# Mutating a minibinder against a chemoreceptor zinc-binding protein

A phenylalanine near the start of the target's chain puts an aromatic ring at one end of a helical binding site. The target is a chemoreceptor zinc-binding protein from Pseudomonadota, possibly one domain of it, and its partner is a 75-residue minibinder.

Target sequence: MSAFFFQRINDHIQYLNRLQRALDKAEDFTCSTCHECKLGIWFDQEGKDEVTACGMDPQALAEPHTAFHDACFRALECRHAGDAAGERAAITEMYKHSNTLINLLMELDKAGQAKK

Starting binder: SEEQLIKMVKIARLMVRQVLSADPEYRKSGSGVSLINMIMKIIEDLIERTKGNPALYKKLKEMYEELKRLREALQ

Predicted structure:
Amino acid sequence: MSAFFFQRINDHIQYLNRLQRALDKAEDFTCSTCHECKLGIWFDQEGKDEVTACGMDPQALAEPHTAFHDACFRALECRHAGDAAGERAAITEMYKHSNTLINLLMELDKAGQAKK
Amino acid sequence: SEEQLIKMVKIARLMVRQVLSADPEYRKSGSGVSLINMIMKIIEDLIERTKGNPALYKKLKEMYEELKRLREALQ
């Protein structure tokens, strides 16, 4: 079984792109839980074992991923309430956690590639 | 492996095309710049990993410069 963590980075970037477009255009966007996005589905089914095989605690990846989705819900709640400052703060947290998540996935991808 | 690097570069190109095709008006938000910065970091990592493959390296440098120009136009 191949650990292709770069595809997981793409899955998250695709989610971010759809979310960003919805937020910028005030279009409808239903925030998923961390178990419902493509990255989360992979993580629940295969990813925990693949991450462990590369020497990383799966929880280290799960924490920023969960925090990202929590911030996404907060951003939408703030927008619906007309709280622009709260929405901006939540979006900042979304990108902070995405940055952490993607950095970890890049490290995993390098570790997986080095092992063949 | 070289095959995996080629696949990663193809995926990176798709990320870049999505950003470049977005409505310029909406990319001017601070979030749009953050997304561009994240993709540029991913490309920087790939550039380092493809130094041994001139064709892939060149494609990645071109993508990086496109994103850099877009970011400058938004700032």

Every structure here, and every gain, loss or tie, is a computed estimate rather than a measurement. Each mutant is made from, and compared with, the best binder so far: the working design. Mutated residues belong to the binder, and the residues they touch belong to the target.

## Met8→Lys, Met38→Arg, Asp45→Ala

Q: Met8, in the binder's first helix, touches Phe4 and Phe6. In its second helix, Met38 meets Leu16, Tyr95 and Ser98, while Asp45 touches Met106 and pairs with Lys110. Do these mutations make the modelled association less stable?

A: Yes, it becomes less stable. Lys8 adds bonds to Asp109 and Gln113, but Arg38 trades its old neighbours for Ile102, and Ala45 loses the salt bridge. A charge probably suits the largely nonpolar patch around position 38 poorly.

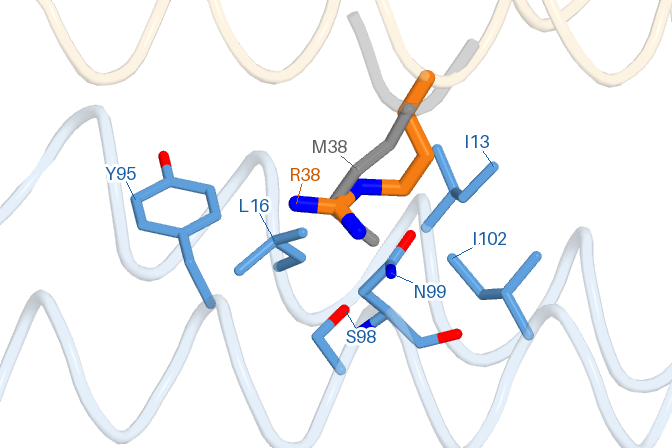
Met38→Arg near the target's Leu16, Tyr95 and Ile102, with the old side chain gray, the new one orange and target residues blue. Each close-up shows one of several predicted models, with close polar atoms joined by dashes; only those that persist from model to model count as bonds in the text.

## Gln18→Lys, Ile42→Trp, Arg49→Asn

Q: Gln18, in the first helix, hydrogen-bonds to Gln14 and touches Asn17. In the second, Ile42 nestles among Phe6, Ile9, Ile13 and Ile102, and Arg49 pairs with Asp109. Is predicted binding tighter or looser?

A: Far looser, with no reliable placement on the target. Tryptophan may overfill the hydrophobic cluster, and asparagine cannot form a salt bridge.

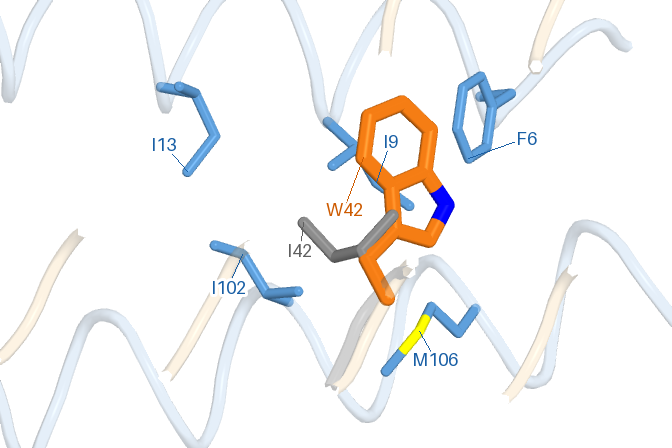
Ile42→Trp, overlaid on the earlier pose, with the target's Phe6, Ile9, Ile13 and Ile102.

## Tyr26→Leu, Gly32→Leu, Ser34→Val, Met38→Phe

Q: Loop residue Tyr26 touches Asp24. In the second helix, Gly32 grazes Gln20, Ser34 meets Tyr95, and Met38 lies against Leu16, Tyr95 and Ser98. Does predicted recognition improve?

A: Yes, and this becomes the working design. Phe38 keeps methionine's partners and adds Asn99 and Ile102, suggesting that a flat ring fills this patch well. Val34 stays on Tyr95, Leu26 adds Gln20, and Leu32 makes no lasting contact. Binder Lys41 gains a hydrogen bond to Asn99 and binder Arg49 one to Gln113, while the first helix leaves the target's Phe4. No single mutation can claim the gain.

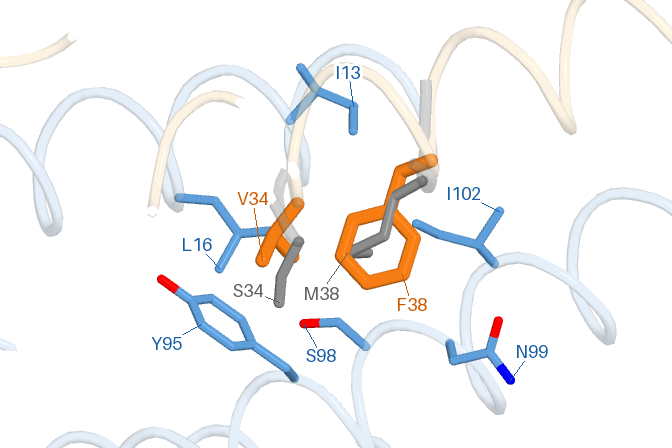
Met38→Phe and Ser34→Val with the target's Leu16, Tyr95, Asn99 and Ile102.

## Met8→Tyr, Leu26→Gly, Val34→Leu, Leu46→Ala

Q: Met8 now touches Ala3 and Phe6, Leu26 meets Gln20 and Asp24, and Val34 rests on Tyr95. Leu46, in the second helix, leans on Phe6. How does predicted binding shift, if at all?

A: Sharply downward, and no dependable complex emerges. Shrinking Leu26 and Leu46 may remove support at both ends of the site.

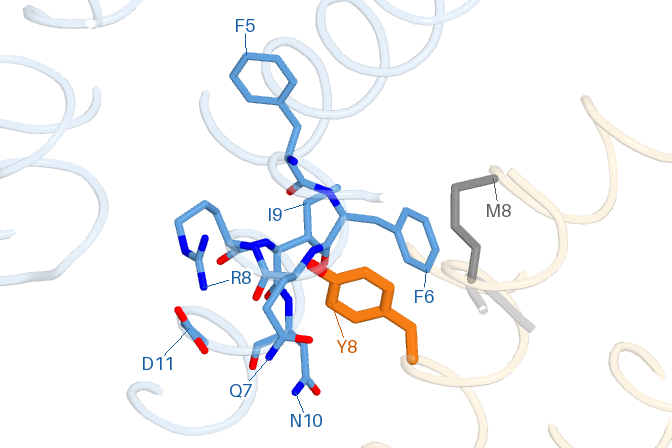
Met8→Tyr, overlaid on the earlier pose, near the target's Phe6, Gln7 and Asn10.

## Gln18→Asn, Ile39→Phe, Ile42→Met

Q: Gln18 touches Gln14. Ile39, in the second helix, meets Ile13, and Ile42 sits in the cluster around it. What is the expected impact on binding?

A: Strongly negative, most likely, and the binder's position becomes uncertain. Both replacements for isoleucine are hydrophobic, so shape may matter here as much as greasiness.

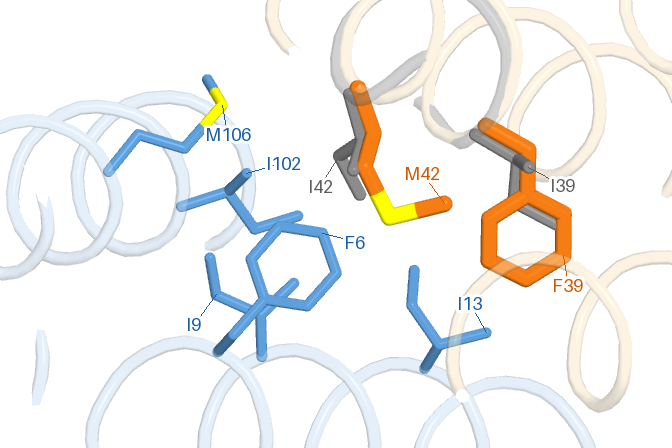
Ile42→Met and Ile39→Phe, overlaid on the earlier pose, with the target's Phe6, Ile13 and Ile102.

## Gln4→Arg, Met8→Tyr, Ser31→Asn

Q: In the first helix, Gln4 touches Ser2 and Gln113, and Met8 touches Ala3 and Phe6. Ser31, early in the second, meets Gln20. Is the modelled association less stable?

A: No, it is more stable, and all three mutations carry forward. Tyr8 keeps methionine's partners and hydrogen-bonds to Asp109. Asn31 bonds to Gln20 through backbone, and also to Asp24 and Tyr95, while Arg4 stays against Gln113. Polar anchors at both ends plausibly outweigh a few contacts lost elsewhere. Tyr8 alone seems unlikely to explain the earlier setback.

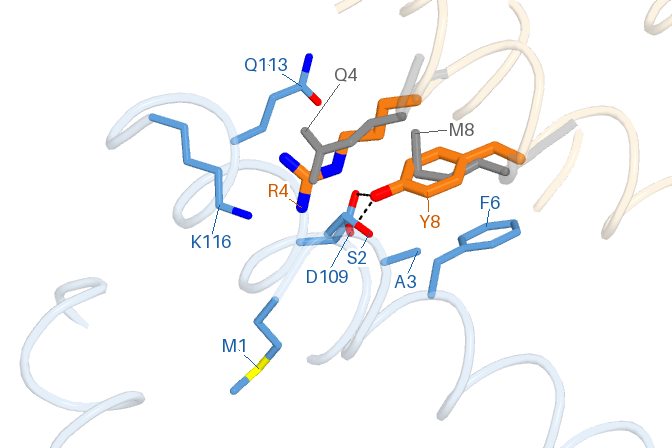
Met8→Tyr and Gln4→Arg with the target's Ala3, Phe6, Asp109 and Gln113.

## Ser29→Arg, Phe38→Tyr, Ile39→Tyr

Q: Loop residue Ser29 hydrogen-bonds to Asp24, Phe38 spans Leu16 to Ile102, and Ile39 touches Ile13. Should this mutant bind more tightly or more loosely?

A: Much more loosely, by prediction. Arg29 forms a salt bridge with Asp24, but Tyr38 keeps only Asn99 and Ile102, and Tyr39 hardly reaches Ile13. Binder Asn31 loses its bonds to Gln20 and Asp24. The tyrosines may be too long and polar to settle here.

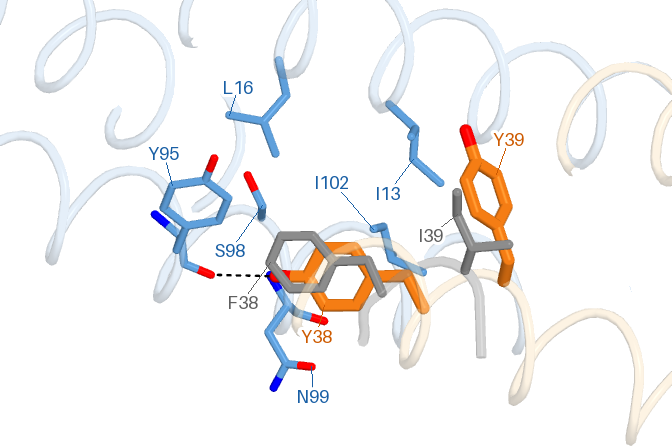
Phe38→Tyr and Ile39→Tyr with the target's Ile13, Tyr95, Asn99 and Ile102.

## Ser29→Asn, Asn31→Asp, Phe38→Trp

Q: Ser29 and Asn31 both bond to Asp24, and Phe38 fills the patch beside Tyr95. Is recognition expected to improve?

A: No, it is predicted to worsen greatly, leaving no trustworthy pose. Asp31 would put a negative charge beside the target's Asp24, and tryptophan may be too bulky.

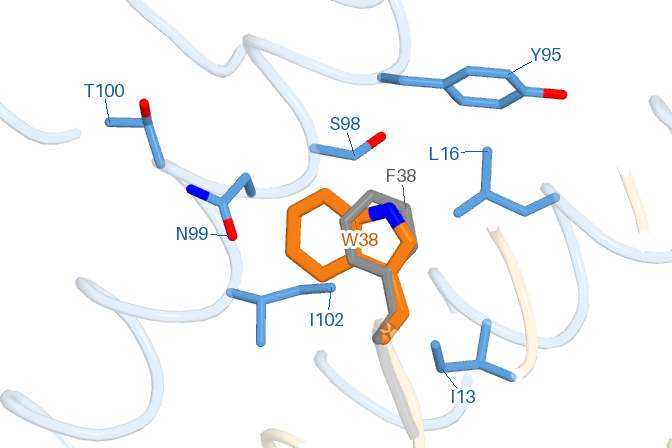
Phe38→Trp, overlaid on the earlier pose, with the target's Leu16, Tyr95 and Ile102.

## Asn31→Asp, Phe38→Arg, Lys41→Arg, Leu46→Phe

Q: Asn31 bonds to Gln20, Asp24 and Tyr95, and Phe38 lies beside Leu16. Further along that helix, Lys41 brushes Asn99 and Asn103, and Leu46 touches Phe6. Which way does predicted binding move?

A: Steeply downward, without a settled complex. Asp31 and Arg38 have each appeared in a weaker mutant already, so their charges are reasonable suspects.

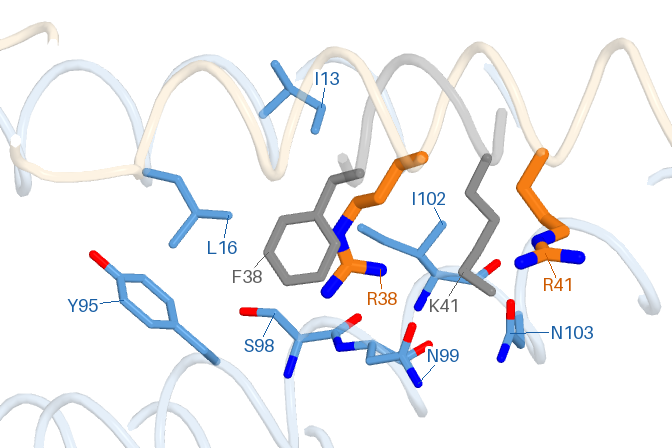
Phe38→Arg and Lys41→Arg, overlaid on the earlier pose, with the target's Tyr95, Asn99 and Asn103.

## Ala12→Ser, Gln18→Ala, Ser21→Lys

Q: In the first helix, Ala12 and Ser21 make no lasting target contact, and Gln18 only skims Ile13, Gln14 and Asn17. How is binding expected to respond?

A: Positively, most likely, making this the working design. Ser12 grazes Phe6, Ala18 grazes Gln14 and Asn17, and Lys21 just reaches the target's Arg21. Binder Ser29 and Asn31 lose their bonds to Asp24. These contacts do not explain the gain.

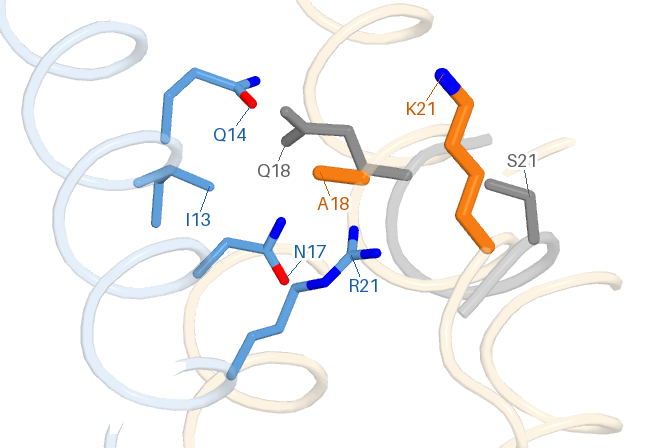
Gln18→Ala and Ser21→Lys with the target's Gln14, Asn17 and Arg21.

## Arg4→Met, Leu32→Val, Phe38→Ile, Asp45→Thr

Q: Arg4 bonds to Ser2's backbone and touches Gln113, Leu32 brushes Gln20, Phe38 fills its patch, and Asp45 pairs with Lys110. Does the modelled association lose stability?

A: Yes. Met4 touches Ser2 and Ala3, and Val32 meets Gln20, but Ile38 makes only glancing contacts and Thr45 loses the salt bridge. Binder Asn31 and Lys41 also lose hydrogen bonds. Isoleucine probably lacks the ring's reach.

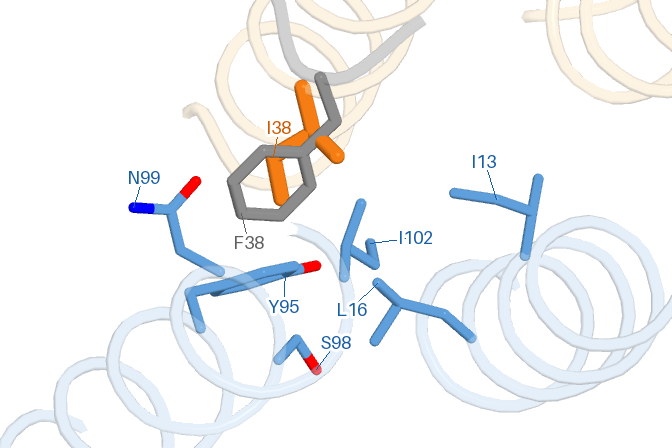
Phe38→Ile with the target's Ile13, Tyr95 and Ile102.

## Ser1→Tyr, Ala18→Leu, Lys21→Trp, Arg49→Asn

Q: Ser1, at the binder's tip, has no regular partner. Ala18 skims Gln14 and Asn17, Lys21 skims Arg21, and Arg49 engages Asp109, Lys110 and Gln113. Is the predicted grip tighter or looser?

A: Far looser, with no convincing placement. Losing Arg49's salt bridge may contribute, as may adding greasy bulk along a polar edge.

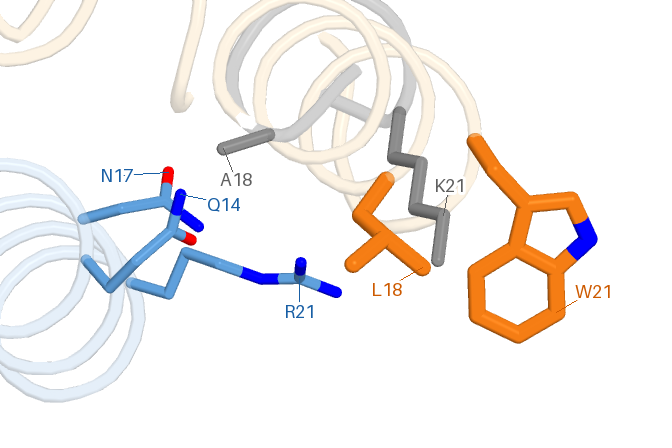
Ala18→Leu and Lys21→Trp, overlaid on the earlier pose, with the target's Gln14, Asn17 and Arg21.

## Ser12→Asp, Ser29→Ala, Phe38→Met

Q: Ser12 lightly touches Phe6, Ser29 lightly touches Asp24, and Phe38 sits against Leu16, Tyr95 and their neighbours. Does modelled recognition improve?

A: No, it worsens greatly, and the pose is unreliable. Methionine worked at position 38 in the starting complex, so a new charge near the target's Phe6 may share the blame.

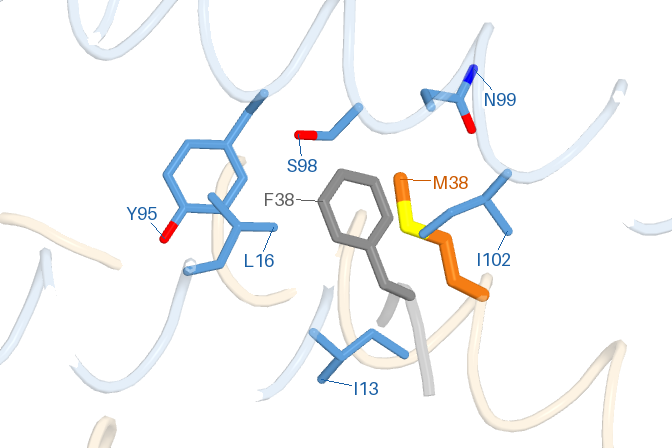
Phe38→Met with the target's Leu16, Tyr95, Ser98 and Ile102.

## Tyr8→Asn, Ile11→Tyr, Lys21→Asp

Q: Tyr8 touches Ala3 and Phe6 and bonds to Asp109. Ile11, a turn along, meets Phe6 and Asn10, and Lys21 brushes Arg21. Does predicted binding shift?

A: Not appreciably, so the working design stays. Asn8 retains Phe6 and the bond to Asp109, Tyr11 adds Gln7, and Asp21 finds no steady partner. Binder Arg4 gains a salt bridge with Asp109 but leaves Ser2. This face appears to accept alternatives.

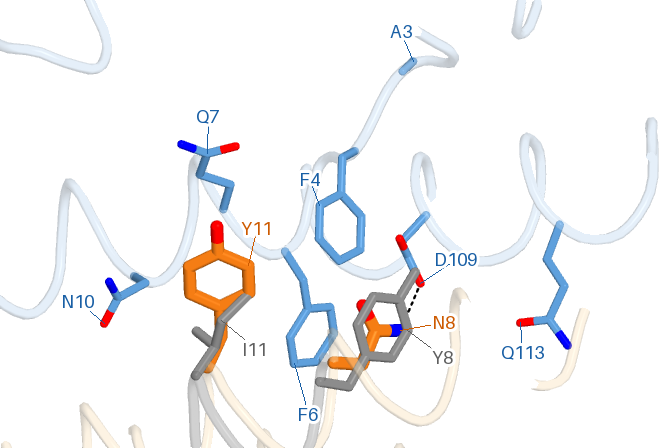
Tyr8→Asn and Ile11→Tyr with the target's Phe6, Gln7, Asn10 and Asp109.

## Leu35→Met, Asp45→Asn, Leu46→His

Q: Leu35, in the second helix, lies against Ile13, Leu16 and Asn17. Asp45 pairs with Lys110, and Leu46 touches Phe6. What impact on binding is predicted?

A: Strongly negative, most likely, with no dependable docking. Asparagine removes the charge facing Lys110 and histidine brings polarity to Phe6; either could hurt, as could reshaping Leu35.

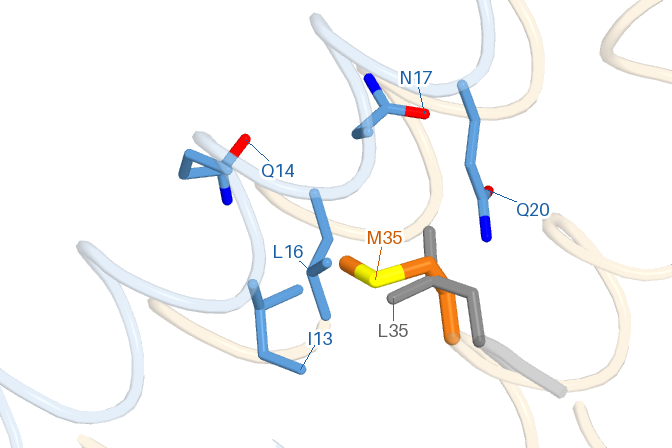
Leu35→Met, overlaid on the earlier pose, with the target's Ile13, Leu16 and Asn17.

## Ser29→Met, Phe38→Asn, Ile42→Val

Q: Ser29 grazes Asp24, Phe38 covers the patch by Tyr95, and Ile42 meets Phe6, Ile9, Ile13 and Ile102. Is the computed association less stable?

A: Yes, much less. Met29 has no steady contact, Asn38 retains only Asn99 and Ile102, and Val42 touches just Phe6 and Met106. Binder Leu35 leaves Ile13, and binder Asn31 loses its hydrogen bonds. The smaller side chains probably leave the centre underfilled.

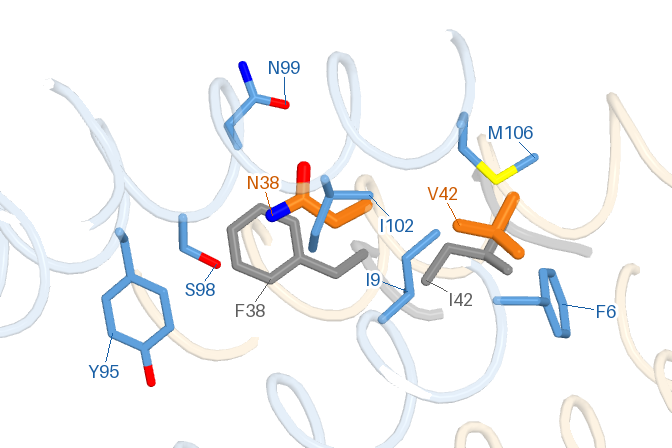
Phe38→Asn and Ile42→Val with the target's Phe6, Asn99, Ile102 and Met106.

## Ile11→Leu, Asn31→Glu, Phe38→Met, Ala55→Glu

Q: Ile11 touches Phe6 and Asn10, Asn31 bonds to Gln20 and Tyr95, and Phe38 reaches from Leu16 to Ile102. Ala55, in the third helix, has no target partner. Is tighter or looser binding predicted?

A: Looser. Leu11 adds Gln7 and Glu55 stays clear. Glu31 adds Ile91 but loses its hydrogen bonds, and Met38 keeps only Tyr95 and Ser98. Binder Lys41 lets go of Asn99. These losses plausibly outweigh the additions.

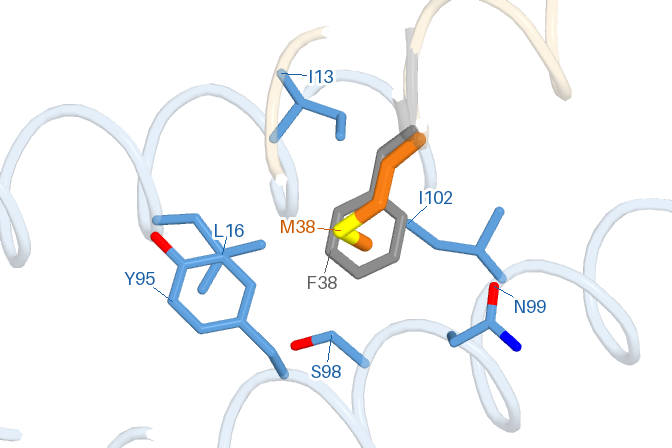
Phe38→Met with the target's Leu16, Tyr95, Ser98 and Ile102.

## Ala18→Leu, Lys21→Arg, Arg27→Gly

Q: Ala18 brushes Gln14 and Asn17, Lys21 brushes the target's Arg21, and loop residue Arg27 has no lasting contact. Is better recognition predicted?

A: No, it is far worse, with no reliable pose. The slight original contacts explain little, though Leu18 has now appeared in two sharply weaker mutants and may crowd this edge.

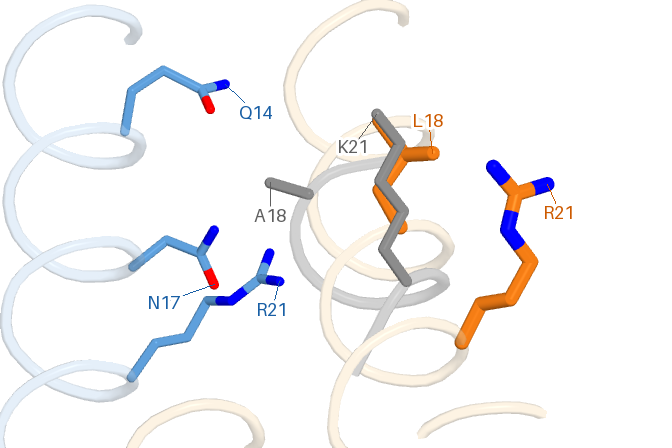
Ala18→Leu and Lys21→Arg, overlaid on the earlier pose, with the target's Gln14, Asn17 and Arg21.

## What this target wants

The best design overall carries Gln4→Arg, Met8→Tyr, Ala12→Ser, Gln18→Ala, Ser21→Lys, Tyr26→Leu, Ser31→Asn, Gly32→Leu, Ser34→Val and Met38→Phe. Its predicted binding is far better than the start's, and its interface is modelled with confidence.

Final binder: SEERLIKYVKISRLMVRAVLKADPELRKSGNLVVLINFIMKIIEDLIERTKGNPALYKKLKEMYEELKRLREALQ

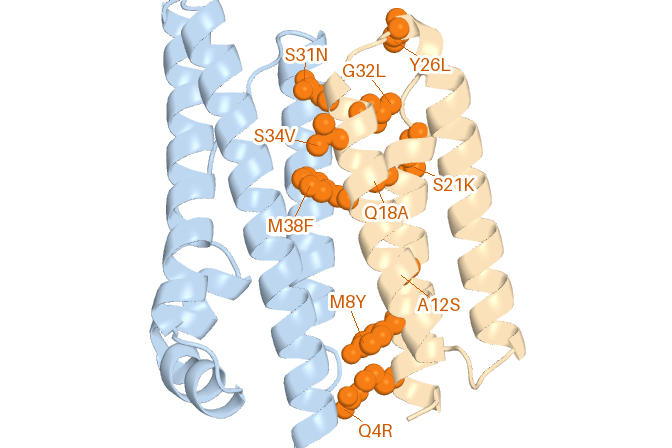
The final complex, with the target pale blue, the binder pale orange and side chains that differ from the start as orange spheres.

The predictions favor a snug hydrophobic centre. Binder Met15, Leu35, Ile39 and Ile42 gather around the target's Ile13, Leu46 covers Phe6, and Val34 rests on Tyr95. Phe38 spans Leu16, Tyr95 and Ile102. Every mutant that replaces Phe38, Ile42 or Leu46 fares worse, although these changes always come with others.

Around that centre, they favor matched polar partners: binder Asp45 with Lys110, Arg49 with Asp109, Lys41 with Asn99, and neutral Asn31 with Gln20 and Tyr95. Binder position 8 seems to suit a hydrogen-bond donor for Asp109, position 11 allows some variety, and a small residue at 18 looks safest.

The predictions disfavor charge or extra bulk in the centre, smaller side chains that leave it hollow, acids at binder position 31, and giving up the salt bridges at 45 and 49.